# Side chains at the interface of a minibinder and a DUF4440 protein

The target was a DUF4440 domain-containing protein from a Solirubrobacterales bacterium.

Target sequence: MHESPEIEGLEQLRDVHVAALNDGDADAWAECFAADAVQMPPNMPANVGIDVIREWSRGFLGAFNAEFSLDPTEAVEAGPDWVIESGAYEIALTPNGGEGEPLRDHGKYITVYQREGERWKMARDIWNSDVPLPAQT

Starting minibinder: RFDLERDANGRIDLESLVKAVVEAARGSAEDIDEALRIIEENPNYGFFSPIVRRVLRRILQRARARQ

All structures and effects on binding described here are a prediction model's estimates, presumably reasonable but never measured.

## Helical contacts from Pro95 to the target's C-terminal tail

The first mutant combined V18A and I59T. In binder helix 1, Val18 lay against the target's Ala63, Phe64 and Pro95, while Ile59 in helix 3 also touched Pro95. The pair was predicted to strengthen binding greatly and became the running best. Ala18 retained only Ala63 and Thr59 grazed Pro95, but the binder's Val55 now reached target Leu93, and its Leu56 reached Phe64. Smaller side chains may have let helix 3 settle into this hydrophobic patch, although neither substitution was tested alone.

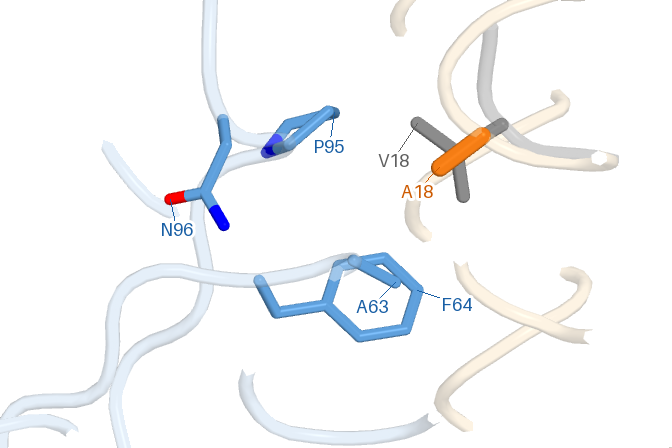
V18A beside target Ala63, Phe64 and Pro95, with the old side chain gray, the new one orange and target residues blue. Only one of the repeated predictions is pictured each time, with dashes for its possible hydrogen bonds; only those that persist from model to model count as bonds in the text.

P43Y in helix 2 and R53Y in helix 3 replaced binder residues that had no steady contact with the target. This mutant was superior by the score, and both tyrosines were carried forward. Tyr43 met the target's Gln136 and Tyr53 its Pro134, which the binder's Arg54 now touched too. Aromatic rings offer broad surfaces to proline and other exposed side chains, so extending the interface onto the target's tail probably helped.

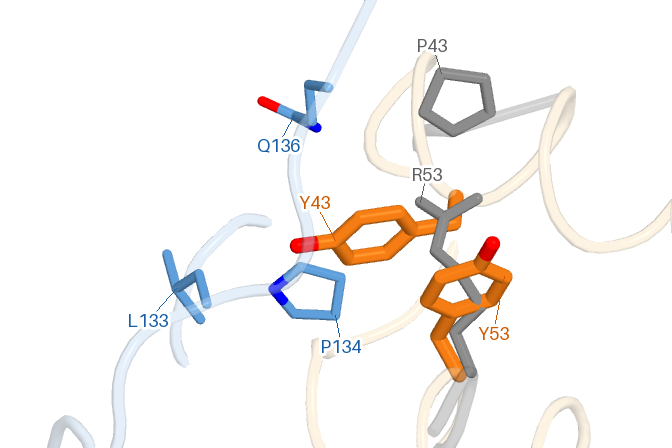
P43Y and R53Y with target Leu133, Pro134 and Gln136.

V52P altered a binder valine in helix 3 that rested on the target's Phe60 and Phe64. By the model, the mutant was less likely to bind than the running best. Proline still touched both rings, but binder Ile51 lost target Leu93, and Arg54 lost its salt bridge to target Asp105. The rigid proline backbone may have disturbed the start of the helix and displaced these neighbours.

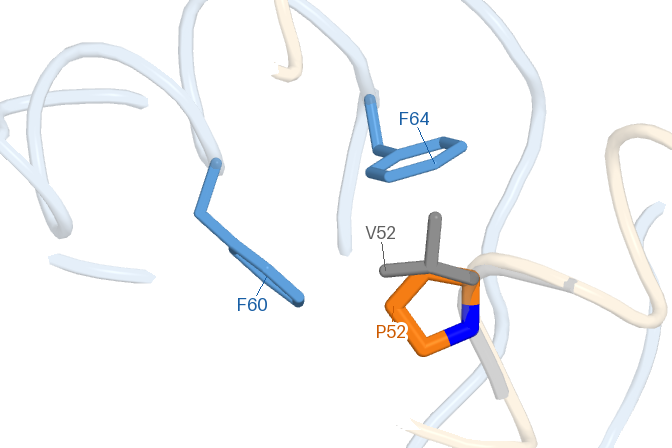
V52P with target Phe60 and Phe64.

D7A and R54L were made together. The binder's loop residue Asp7 sat close to the like charge of target Glu55, while Arg54 lay along target Leu103 and Pro134 and paired with Asp105. The mutant proved far inferior by the score. Ala7 made no lasting contact, and Leu54 touched Leu133 and Pro134 without reaching Leu103 or replacing the salt bridge. Since removing a repulsion should be harmless, loss of the arginine was the likelier cause, though it was not isolated.

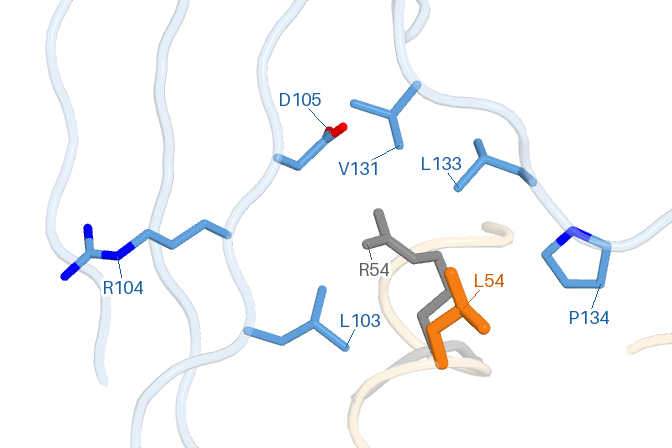
R54L with target Leu103, Asp105, Leu133 and Pro134.

## The target's Gly59 and Gly62, and the region near Pro134

E15I changed a helix 1 glutamate that touched target Gly62 and formed a backbone-to-backbone hydrogen bond with Gly59. Predicted binding was essentially unchanged, and the substitution was not kept. Ile15 spread across the target's Gly59, Gly62 and Ala63, but the hydrogen bond was no longer seen. The added nonpolar contact may simply have offset that loss.

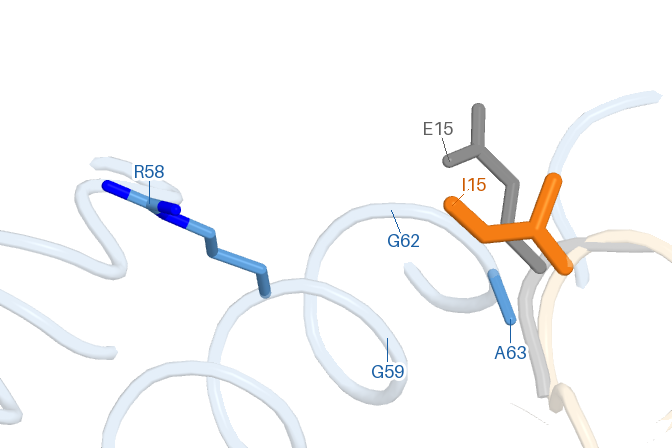
E15I with target Gly59, Gly62 and Ala63.

Y53I replaced the binder ring that leaned on target Pro134. The substitution was predicted to weaken binding. Ile53 found no steady partner, and the salt bridge between the adjacent Arg54 and target Asp105 disappeared. Hydrophobicity alone therefore seemed insufficient here, with the reach and flat face of tyrosine better suited to the target's tail.

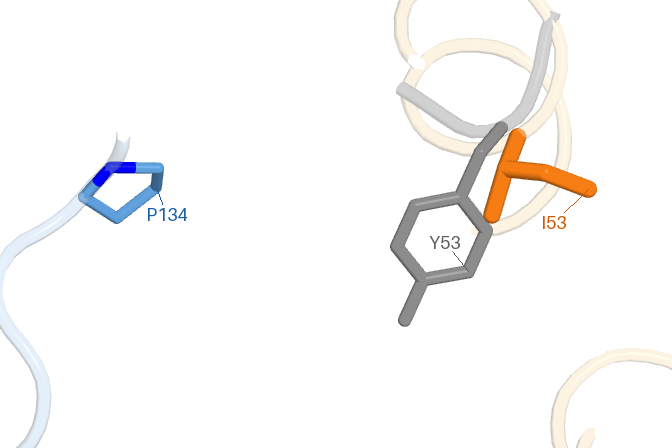
Y53I with target Pro134.

The next mutant carried L14P and R57P. Leu14 in binder helix 1 contacted the target's Gly59 and Phe60, whereas Arg57 in helix 3 only brushed Pro134. By the model, it was much less likely to bind. The binder could not be placed reliably, so no new contacts could be read. Proline lacks the amide hydrogen that a helix needs, and either substitution, or both, may have distorted the scaffold.

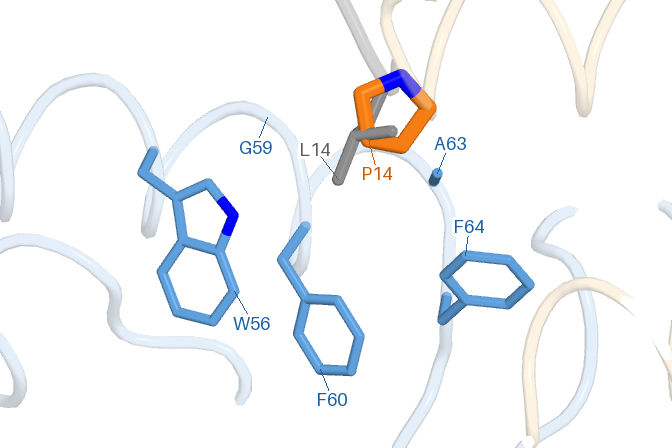
L14P with target Trp56, Gly59, Phe60, Ala63 and Phe64.

E15L returned to the binder glutamate beside target Gly59 and Gly62. Relative to the running best, this mutant was inferior by the score. Leu15 touched only Gly62 and made no hydrogen bond to Gly59, and the binder's Arg26 lost its bond to the backbone of target Gly97. Leucine thus gave up the same Gly59 bond as isoleucine without the wider contact, which may explain their different results.

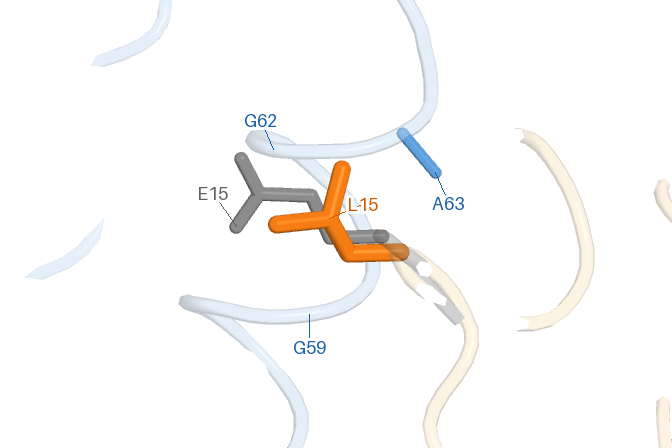
E15L with target Gly59, Gly62 and Ala63.

N44S shortened a helix 2 asparagine that touched the target's Gln136. The model judged the mutant about as likely to bind as the running best, which retained asparagine. Ser44 fell out of contact with the target, while the binder's Ser49 touched target Pro42. The lost contact lay at the edge of the interface and probably contributed little.

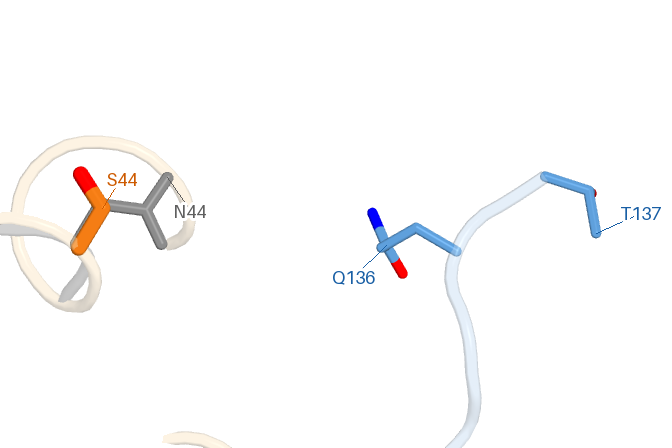
N44S with target Gln136 and Thr137.

## The surface from target Val52 to Phe64

L56F enlarged a helix 3 leucine that lay against target Phe64. The score showed no appreciable difference, and leucine stayed. Phe56 kept the Phe64 contact. The binder's Tyr43 and Phe48 gained backbone hydrogen bonds with target Asn43, while its Leu14 and Glu15 lost their hold on Gly59. The site apparently accommodated a phenyl ring by trading some contacts for others.

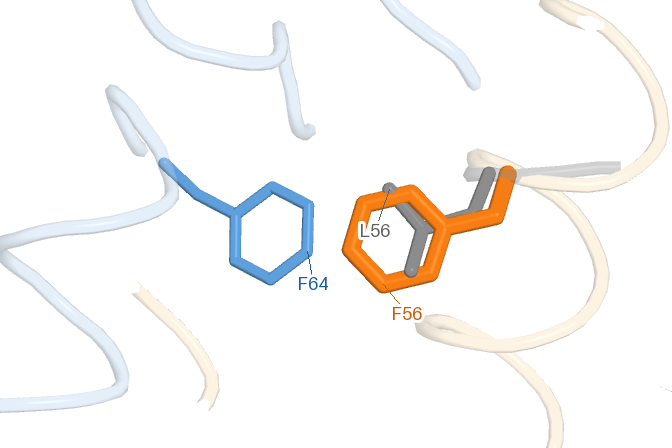
L56F with target Phe64.

L56W put tryptophan in place of the same binder leucine next to target Phe64. A large weakening of binding was predicted. The indole touched both Phe64 and Pro95, but the binder's Ala18 left target Ala63, and hydrogen bonds from Glu15 to target Gly59 and from Arg26 to target Gly97 were lost. Tryptophan probably exceeded the space that could still hold phenylalanine, pushing helix 1 away.

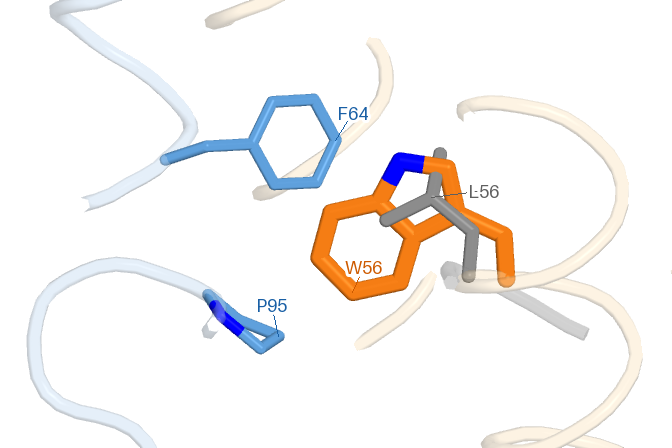
L56W with target Phe64 and Pro95.

N9Q added a methylene group to a binder loop residue that touched the target's Val52. The mutant came out inferior by the score. Gln9 preserved that contact, and the only loss was between binder Pro50 and target Pro42, elsewhere in the interface. The contacts offered no clear explanation.

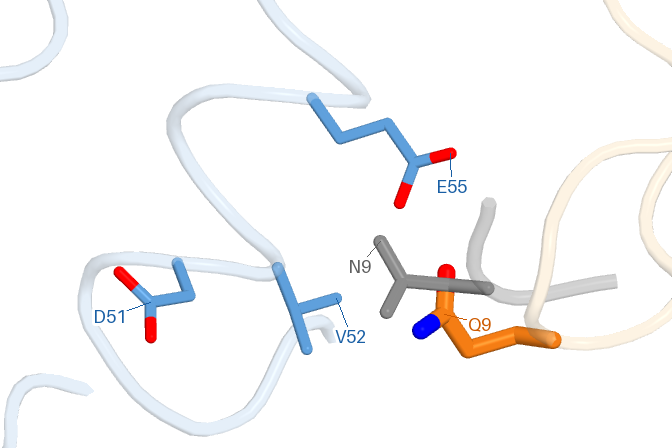
N9Q with target Asp51, Val52 and Glu55.

E15L was then paired with V52Y, changing the binder glutamate at target Gly59 and Gly62 and the binder valine at Phe60 and Phe64. The model rated this combination far less likely to bind, and it yielded no dependable bound arrangement. Because E15L alone had carried a smaller penalty, the tyrosine probably added to it. A large, hydroxyl-bearing ring may not fit where valine nestled against the phenylalanines.

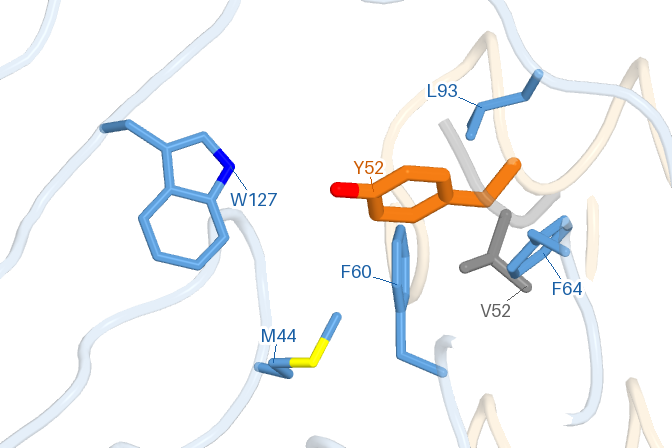
V52Y with target Met44, Phe60, Phe64, Leu93 and Trp127.

L14T was combined with F48D. The binder's Leu14 contacted target Gly59 and Phe60, and its loop residue Phe48 lightly touched target Asn43 and Met44. Together, the substitutions were predicted to weaken binding. Thr14 kept Gly59 but exchanged Phe60 for Phe64, while Asp48 lay against Met44 and hydrogen-bonded to the target's Trp56. That bond may not have repaid the replacement of hydrophobic side chains with polar ones, but their separate effects remained unknown.

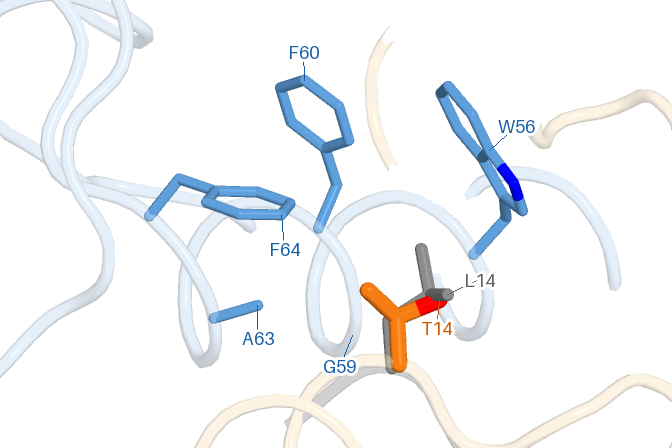
L14T with target Trp56, Gly59, Phe60, Ala63 and Phe64.

## The target loops around Asn43 and Gly97

R11E and P50A were introduced together. The binder's loop residue Arg11 hydrogen-bonded to target Asn47 and the backbone of Ala46, while Pro50, at the start of helix 3, sat against target Pro42, Asn43 and Leu133. The mutant was inferior to the running best by the score. Glu11 had no steady partner, and Ala50 only skimmed Asn43, Leu133 and Pro134. Glutamate cannot donate hydrogen bonds as arginine does, and alanine offers less surface than proline, so either could have been responsible.

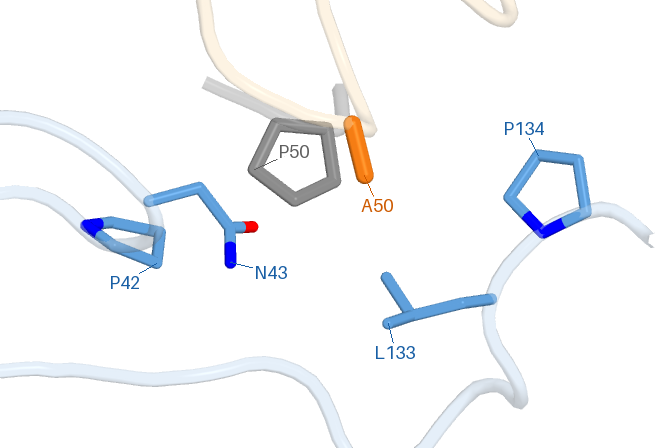
P50A with target Pro42, Asn43, Leu133 and Pro134.

V22S replaced a helix 1 valine that touched the target's Gly97. By the model, this mutant was more likely to bind, and it became the running best. Ser22 made no steady target contact, and binder Arg26 also released Gly97, while binder Tyr43 gained contacts with target Asn43 and Leu133, including a backbone hydrogen bond to Asn43. A small polar residue may suit this rim position. However, the same shifts at Arg26 and Tyr43 had accompanied E15L, so they did not by themselves explain the gain.

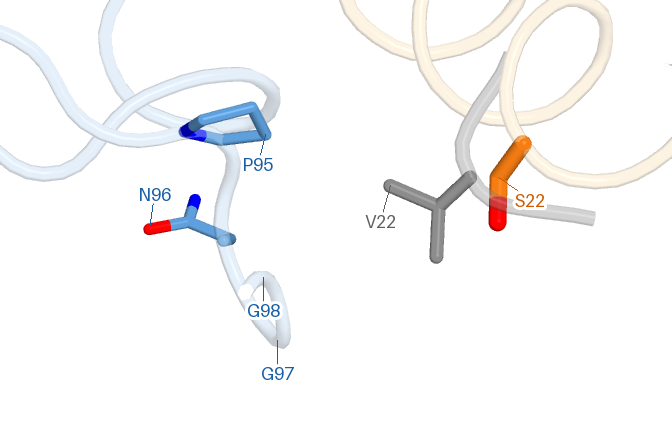
V22S with target Pro95, Asn96, Gly97 and Gly98.

R58H changed a helix 3 arginine that lay along target Leu103 and bound Glu101 through both a salt bridge and a hydrogen bond to its backbone. The substitution was predicted to weaken binding and was not kept. His58 still touched Leu103 and hydrogen-bonded to the backbones of Glu101 and Pro102, but the salt bridge was gone. The binder also shifted, separating its Asn9 from target Val52 and its Arg11 from Ala46 and Asn47. Histidine, shorter and mostly uncharged, probably could not hold this edge in the same position.

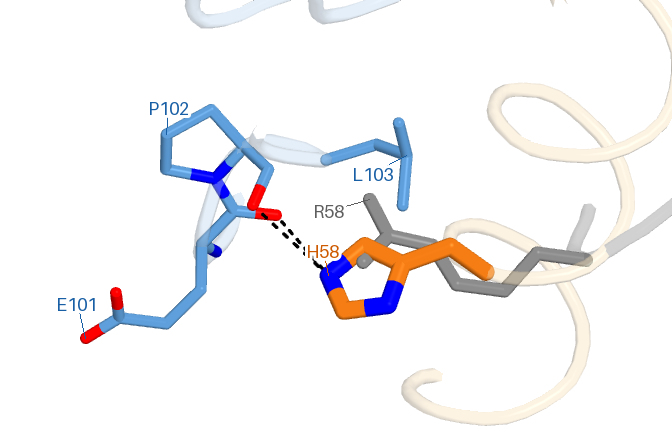
R58H with target Glu101, Pro102 and Leu103.

## What the predictions favor at this site

The best design overall carried V18A, V22S, P43Y, R53Y and I59T. It was far superior to the starting design by the score, and its interface was modelled with confidence.

Final sequence: RFDLERDANGRIDLESLAKAVSEAARGSAEDIDEALRIIEENYNYGFFSPIVYRVLRRTLQRARARQ

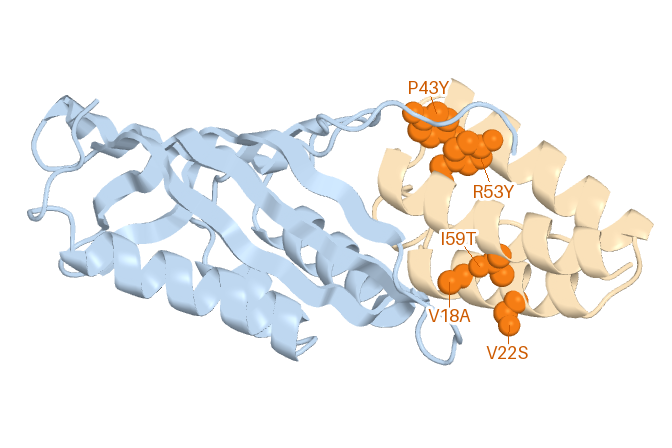
The final complex, with the target pale blue, the binder pale orange and side chains that differ from the start shown as orange spheres.

The predictions favored a closely fitted hydrophobic core, with the binder's Leu14, Ile51, Val52, Val55 and Leu56 covering target Phe60, Phe64, Leu93, Pro95 and Leu103. Binder position 56 accepted leucine or phenylalanine. Nearby, smaller residues were preferred at positions 18 and 59, tested as a pair, and serine was preferred to valine at 22.

Around that core, the model favored long, positively charged side chains facing the target's acidic residues: Arg54 for Asp105, and Arg58, accompanied by Arg62, for Glu101. It also favored the tyrosine pair at binder positions 43 and 53 near the target's Asn43 and C-terminal tail. The binder's Arg11 and Pro50 appeared worth retaining against the target loop from Pro42 to Asn47, although the evidence for them and for Leu14 and Arg54 came from paired substitutions.

The predictions argued against new prolines in the binder's helices, tryptophan at 56 and probably tyrosine at 52, as well as leucine at 15, glutamine at 9, isoleucine at 53 and histidine at 58. Overall, they favored side chains sized to the hydrophobic patch, with the surrounding salt bridges left intact.